# Mutating a minibinder against a thioesterase

The target is a thioesterase from Methanocorpusculaceae, or possibly one domain of it.

Target sequence: MQLKTVIRVDWDDLDAYGHVNNLIILRYVQTSRIHLCEEVGLMKGSTRPAHAPILAATSCRYCKPLYYPGTVTVDSVVTEVKNTSFLISHSIYDSDANLIATAEDVLVYFDYESECKTPIPDDLRERLLRFCSTETK

Starting binder: GLKLKIEKIAENEYRVVVKDLDTGKTYIVYVFRNPILPGYVQAILETLNEEEPQLEEVMVPIKISDKLDEEIAIKAVKYALEKHGEDPSNIIVE

Backbone model:
């Protein structure tokens, strides 16, 4: 299934050209990434947890400027679940449903104490796979 | 080669303008502490002057024992450029 995250565009997000700053688009992606991590039980808040998702990489391609006022919808899916990592694909839409940007995340399941990536446990893998829709495409 | 102009914008944050002198391509690379693993370095590379702009964020395989300084920032920029597909072997720092 697809995770949907709705975010309000703030006028403070605009750059000198009247567009939402490109770095702010990455913040919208981060919001959705955290939302998905919360839904699967990876983000429980608090301090130094035993395991956490670590963003190893993300890339974002900008298709169209985003303007104020309005809302942004970030649609996110898990595209792959590997042994110690998983991938999320994001599509970012404005309030008129125009595609503004796409992003691809690589997240690593990380043991903070040993400072090493570790295998994703089966129960977490099953929860991640609930958001996976691309294995059949 | 690559020409770097380095600006420290906060105690643990650098903004580096990168010009590829052979192609004329320009990047901005932001280097900062990883917000979840503060002993690690994070980099965001932004492409400039392109028809389809991109932002790429990576965790740099560098651990910080003390502070994020200019030497570490240069290493992080090199890593981000290499991951983007640039050859970072010939760099001039302004």
């Amino acid at each position: 299934m697809q995770l949907k995250t709705v975010i309000r565009v703030d006028w403070d997000d605009l750059d000198a050209y009247g567009h939402v700053n490109n770095l702010i688009i990455l913040r919208y992606v981060q919001t959705s990434r955290i939302h998905l991590c919360e839904e699967v039980g990876l983000m429980k808040g608090s301090t130094r947890p035993a395991h956490a998702p670590i963003l190893a990489a993300t890339s974002c391609r900008y298709c169209k400027p985003l303007y104020y006022p309005g809302t942004v919808t970030v649609d996110s899916v898990v595209t792959e679940v590997k042994n110690t990592s998983f991938l999320i694909s994001h599509s970012i839409y404005d309030s008129d449903a125009n595609l503004i940007a796409t992003a691809e995340d690589v997240l690593v399941y990380f043991d903070y104490e040993s400072e090493c990536k570790t295998p994703i446990p089966d129960d977490l893998r099953e929860r991640l796979l609930r958001f996976c829709s691309t294995e059949t495409k | 080669g690559l020409k770097l102009k380095i600006e420290k914008i906060a105690e643990n944050e650098y903004r580096v303008v990168v010009k590829d002198l052979d192609t004329g391509k320009t990047y901005i690379v932001y280097v900062f502490r990883n917000p979840i693993l503060p002993g690690y370095v994070q980099a965001i590379l932004e492409t400039l002057n392109e028809e389809e702009p991109q932002l790429e964020e990576v965790m740099v395989p560098i651990k910080i024992s003390d502070k994020l300084d200019e030497e570490i920032a240069i290493k992080a920029v090199k890593y981000a450029l290499e991951k983007h597909g640039e050859d970072p072997s010939n760099i001039i720092v302004e």

All structures and outcomes here are computed rather than measured, so real binding may differ.

## E56L

What does E56L do to affinity for the target?

Prediction: It raises it. Position 56, in the binder's fifth strand, rests against target Ser59 as either glutamate or leucine. An uncharged, greasy side chain may simply suit that spot better. This variant becomes the best design so far.

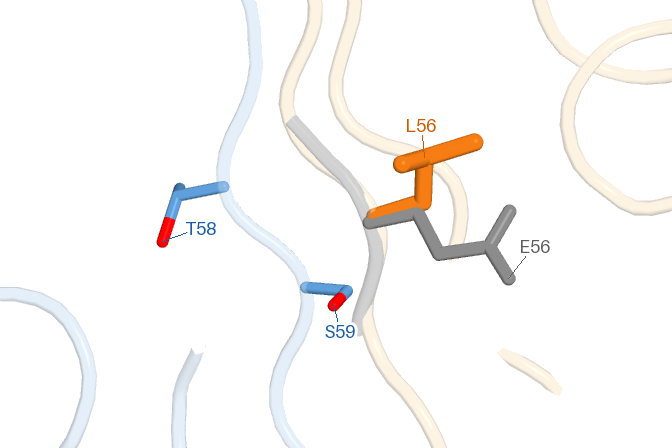
E56L beside target Thr58 and Ser59, with the old side chain gray, the new one orange and target residues blue. Here and below, any dashes link polar atoms that lie close in one sampled model; a bond that most other predictions lack is treated as absent in the text.

## E57D

Would one anticipate E57D binding less well than the best design so far?

Prediction: No, comparable binding is anticipated. The shorter aspartate keeps the backbone hydrogen bond to target Thr58 but stops packing against it. Contacts elsewhere with target Leu23, Phe110 and Tyr112 also drop away, at no apparent cost. The binder keeps Glu57.

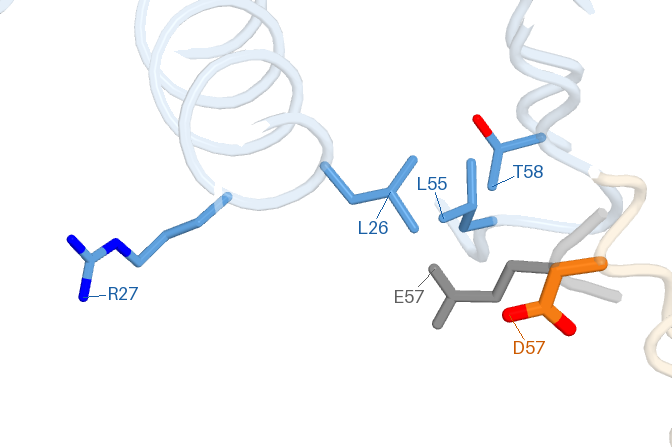
E57D with target Leu26, Arg27, Leu55 and Thr58.

## I36W and E57H

If I36W and E57H were the only differences, would binding remain the same?

Prediction: No, it would fall sharply. Beforehand, binder Ile36 touches target Ile54 and Tyr112, and binder Glu57 pairs with target Thr58. The variant cannot be placed reliably on the target. Tryptophan may be too bulky, but neither mutation can be blamed alone, and both are dropped.

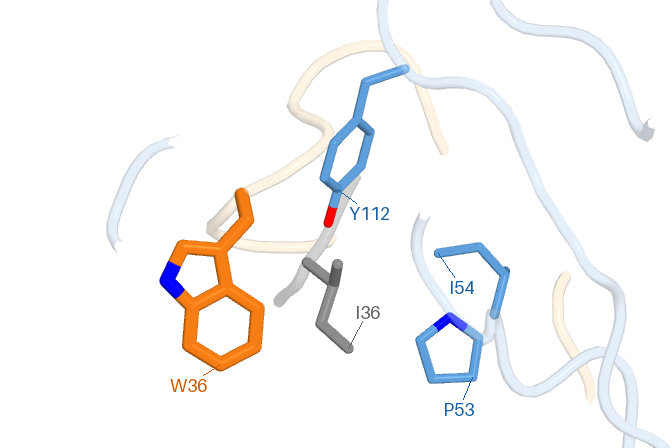
I36W laid onto the earlier design's pose, with target Pro53, Ile54 and Tyr112.

## L56T

Could you tell me whether L56T improves on the best design so far?

Prediction: No, binding declines. Binder Leu56 lies against target Ser59, whereas threonine leaves the arrangement of the complex uncertain. Threonine generally suits strands, so leucine's larger hydrophobic surface may be what matters here. Leucine stays.

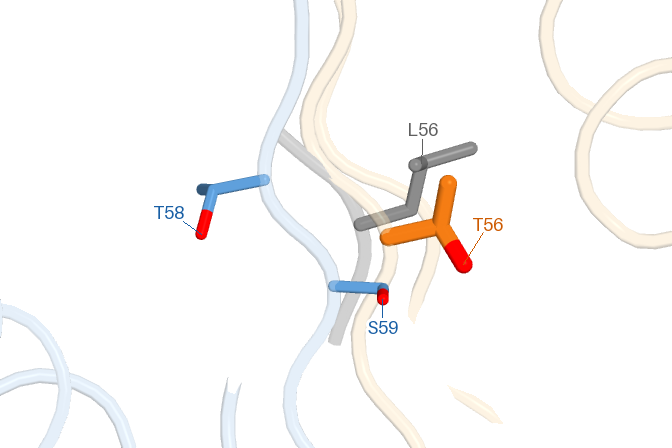
L56T with target Thr58 and Ser59.

## L55A

What happens to binding when the binder carries L55A?

Prediction: It probably improves. Binder Leu55 touches target Leu23, Leu26 and Tyr62. Alanine retains only Tyr62, along with the backbone hydrogen bond to target Cys60, while binder Glu46 now reaches target Leu23. Perhaps a smaller side chain lets the surfaces settle together more comfortably. L55A is carried forward.

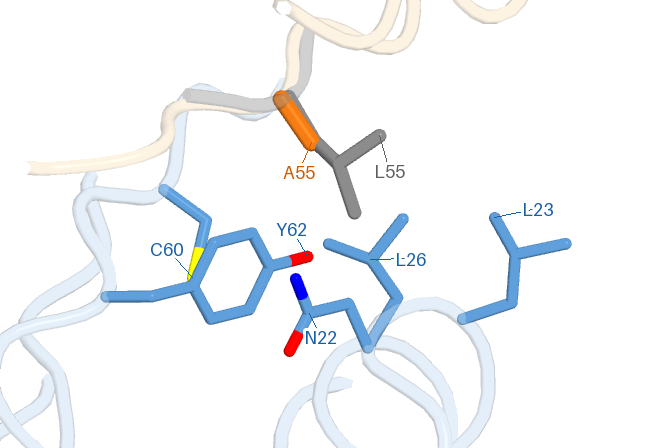
L55A with target Asn22, Leu23, Leu26, Cys60 and Tyr62.

## E46Q

E46Q: keep or toss, binding-wise?

Prediction: Either, as binding is about the same. In the binder's fourth strand, glutamate and glutamine both lean on target Leu23, suggesting that this contact needs no charge. Glu46 remains in the binder.

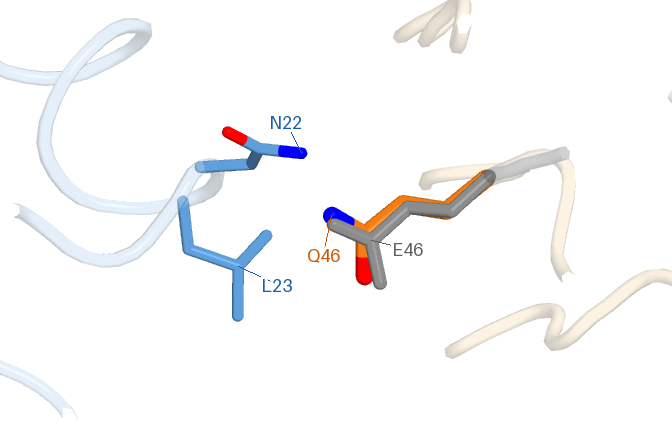
E46Q with target Asn22 and Leu23.

## E57S

What does E57S do to affinity?

Prediction: It lowers it. Glutamate and serine make the same backbone hydrogen bond to target Thr58, so the contacts do not explain the decline. Serine is set aside.

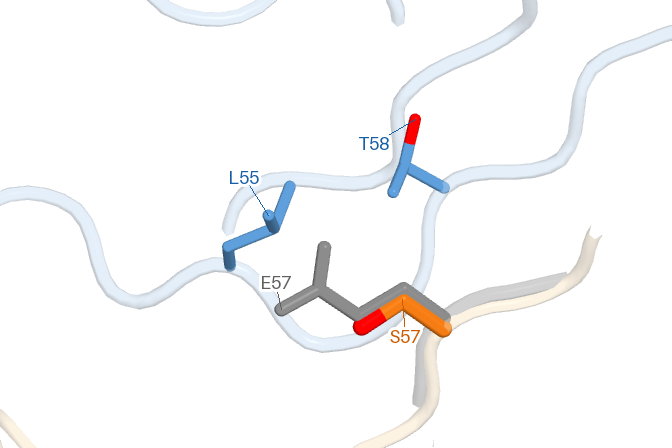
E57S with target Leu55 and Thr58.

## E57M

Would one expect weaker binding from E57M?

Prediction: No, similar binding is expected. Methionine preserves the backbone hydrogen bond to target Thr58 and adds packing against that residue, without a clear benefit. The binder retains Glu57.

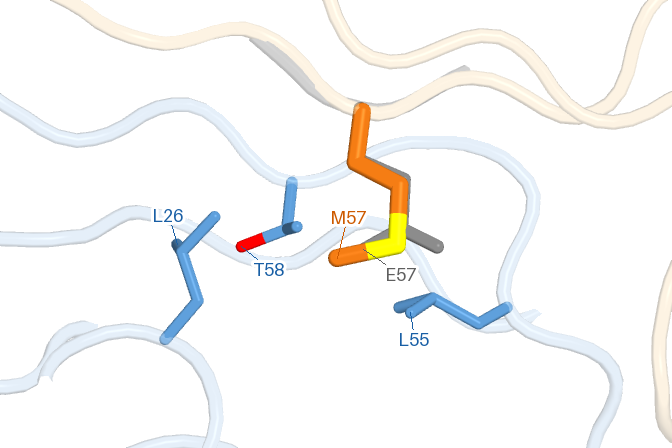
E57M with target Leu26, Leu55 and Thr58.

## N34D and A55I

With N34D and A55I as the only changes, would binding hold steady?

Prediction: No, it would decrease. Position 34, in the binder's third strand, has no lasting target contact before or after. Binder Ile55 keeps alanine's contacts and adds target Asn22 and Leu26, but binder Glu46 loses target Leu23. This echoes leucine at 55 and fits a preference for a small residue, although N34D could contribute. Neither mutation is kept.

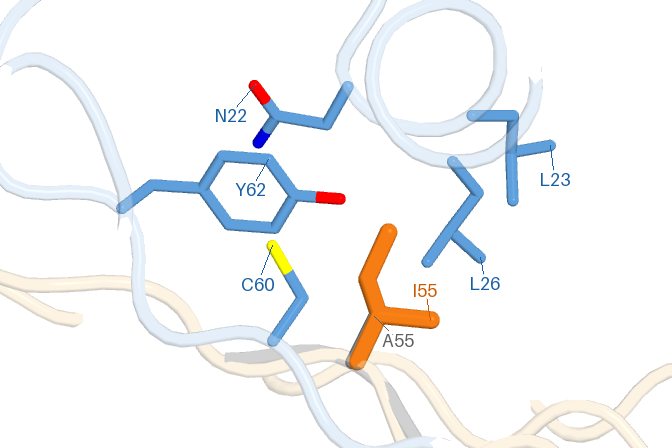
A55I with target Asn22, Leu23, Leu26, Cys60 and Tyr62.

## L56E

Compared with the best design so far, does the L56E variant bind better?

Prediction: No, binding weakens. Leucine sits against target Ser59, while glutamate only grazes it and neighboring Thr58. Binder Val58 also loses its contact with target Ala57. The reversal supports a hydrophobic preference at 56, and leucine is retained.

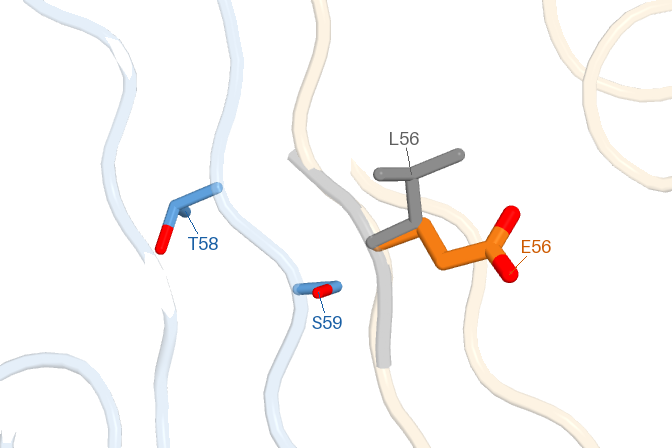
L56E with target Thr58 and Ser59.

## I36Q

How does binding respond to I36Q?

Prediction: It probably improves. In this binder loop, isoleucine touches target Ile54 and Tyr112. Glutamine keeps the Ile54 contact and hydrogen-bonds to the backbone of target Pro53 and Leu55, which a hydrocarbon side chain cannot do. These bonds plausibly outweigh the lost packing, including that between binder Met59 and target Ile54. I36Q is adopted.

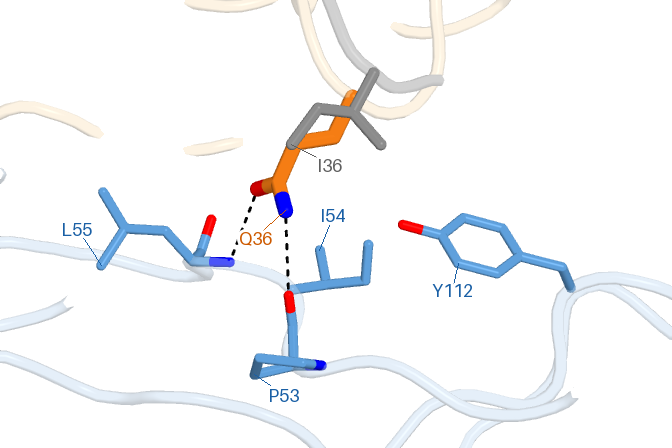
I36Q with target Pro53, Ile54, Leu55 and Tyr112.

## E57M alongside Gln36

Now that the binder has Gln36, is E57M one to keep or toss?

Prediction: Either, since binding is essentially unaffected. Both residues lie against target Thr58 and share a backbone hydrogen bond with it, so the charge again seems dispensable. Glutamate stays.

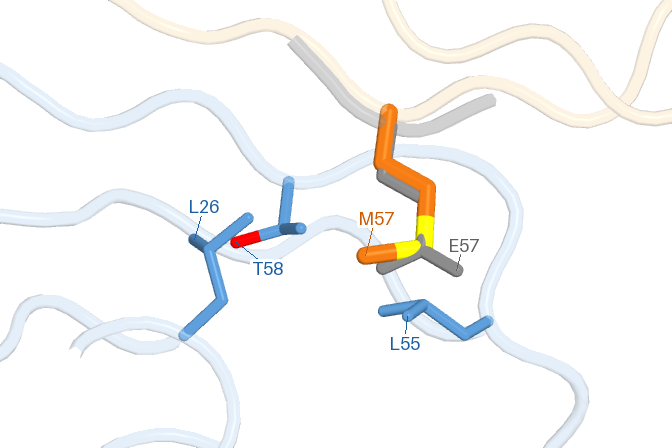
E57M with target Leu26, Leu55 and Thr58.

## Q54M and M59F

What do Q54M and M59F together do to affinity?

Prediction: They raise it. Both lie in the binder's fifth strand. Met54 rests on target Arg61 as glutamine does, possibly suiting the hydrocarbon part of the arginine. Binder Phe59 keeps the backbone hydrogen bond to target Ala56 and adds packing there. Better nonpolar contact may explain the gain, but neither mutation is tested alone. Both are carried forward.

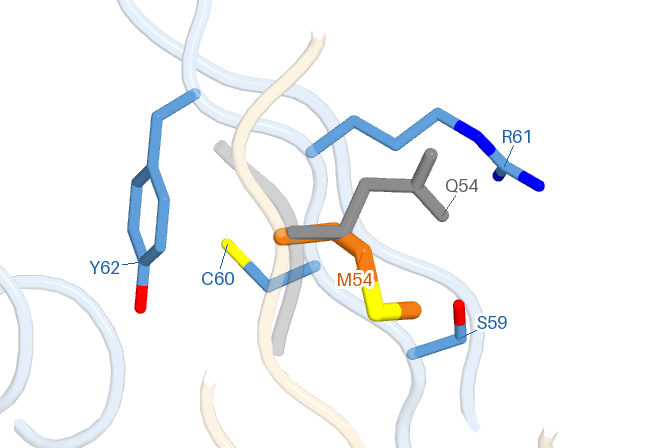
Q54M with target Ser59, Cys60, Arg61 and Tyr62.

## E7K

Would one anticipate a loss of binding with E7K?

Prediction: No, binding should be comparable. Position 7, in the binder's first strand, makes no persistent target contact with either charge, which probably explains the indifference. The mutation is left out.

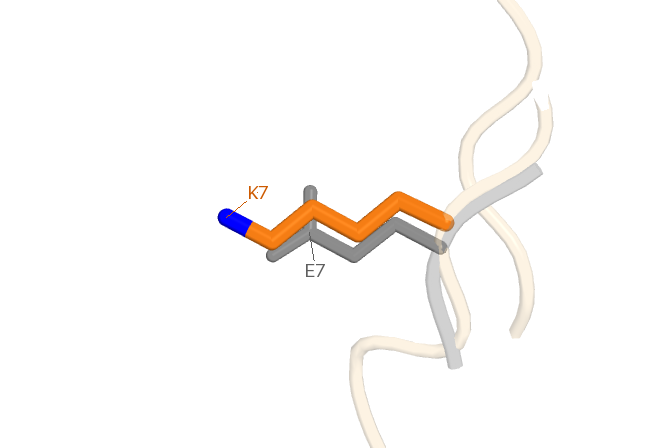
E7K, with no target residue near enough to be drawn.

## E46Q alongside Gln36, Met54 and Phe59

If E46Q were the only difference from the best design so far, would binding remain the same?

Prediction: Yes, roughly. Either residue touches target Leu23, and an added contact between binder Ile44 and that leucine brings no evident gain. The binder keeps Glu46.

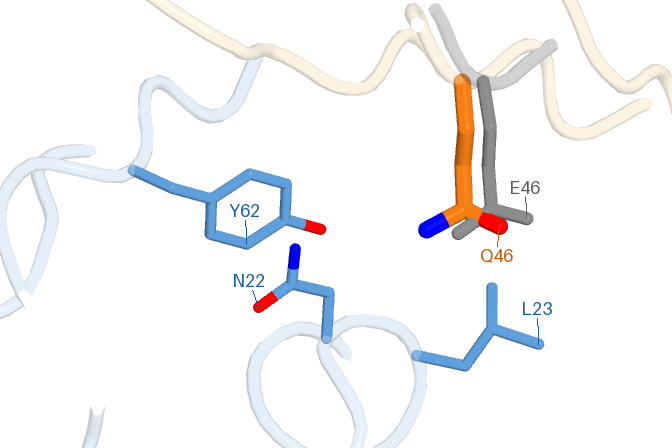
E46Q with target Asn22, Leu23 and Tyr62.

## K63P

Could you tell me whether K63P improves binding?

Prediction: No, binding declines steeply. Lys63, in a binder loop, forms a salt bridge with target Glu115, and with proline no dependable complex emerges. Proline removes the positive charge and restricts the backbone, and either effect could be responsible. Lysine stays.

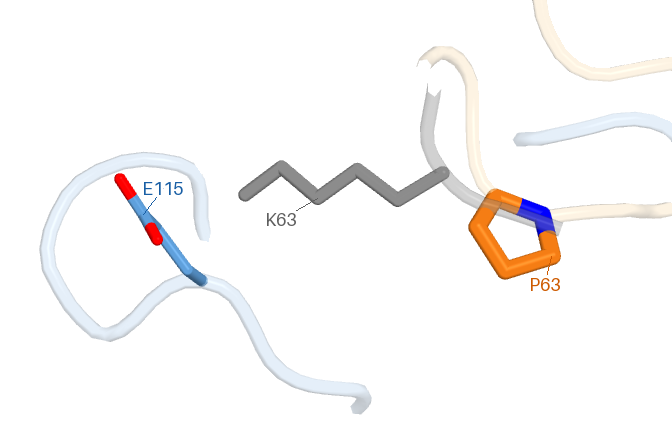
K63P with target Glu115.

## I36Q, Q54M, L55A, E56L and M59F combined

The best design overall carries these five mutations. It is predicted to bind far better than the starting binder, with a confidently modelled interface.

Final binder: GLKLKIEKIAENEYRVVVKDLDTGKTYIVYVFRNPQLPGYVQAILETLNEEEPMALEVFVPIKISDKLDEEIAIKAVKYALEKHGEDPSNIIVE

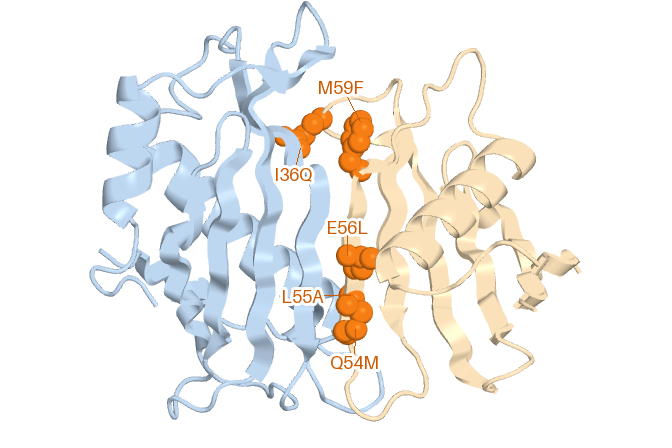
The final complex, with the target pale blue, the binder pale orange and side chains that differ from the start as orange spheres.

## What does this target want from a binder?

The predictions favor a binder strand paired with the target strand running from Ala56 to Tyr62. Binder residues 53, 55, 57 and 59 make backbone hydrogen bonds to target Tyr62, Cys60, Thr58 and Ala56, respectively. Along this stretch of the binder, the preferred side chains are a small alanine at 55, a hydrophobic leucine at 56 and, as a pair, nonpolar Met54 and Phe59. Position 57 accepts glutamate, aspartate or methionine.

Around the strand, the favored binder uses the amide of Gln36 to reach the target backbone, and hydrophobic Leu37 to cover target Ile54, Phe110 and Tyr112. Glutamate or glutamine at binder position 46 meets target Leu23, while binder Tyr40 and positively charged Lys63 engage target Glu115.

In the binder, the predictions argue against bulk at 55, glutamate or threonine at 56, serine at 57, proline at 63, and Trp36 combined with His57. Extra contacts alone do not ensure better predicted binding: at 55, alanine touches less of the target than leucine and fares better.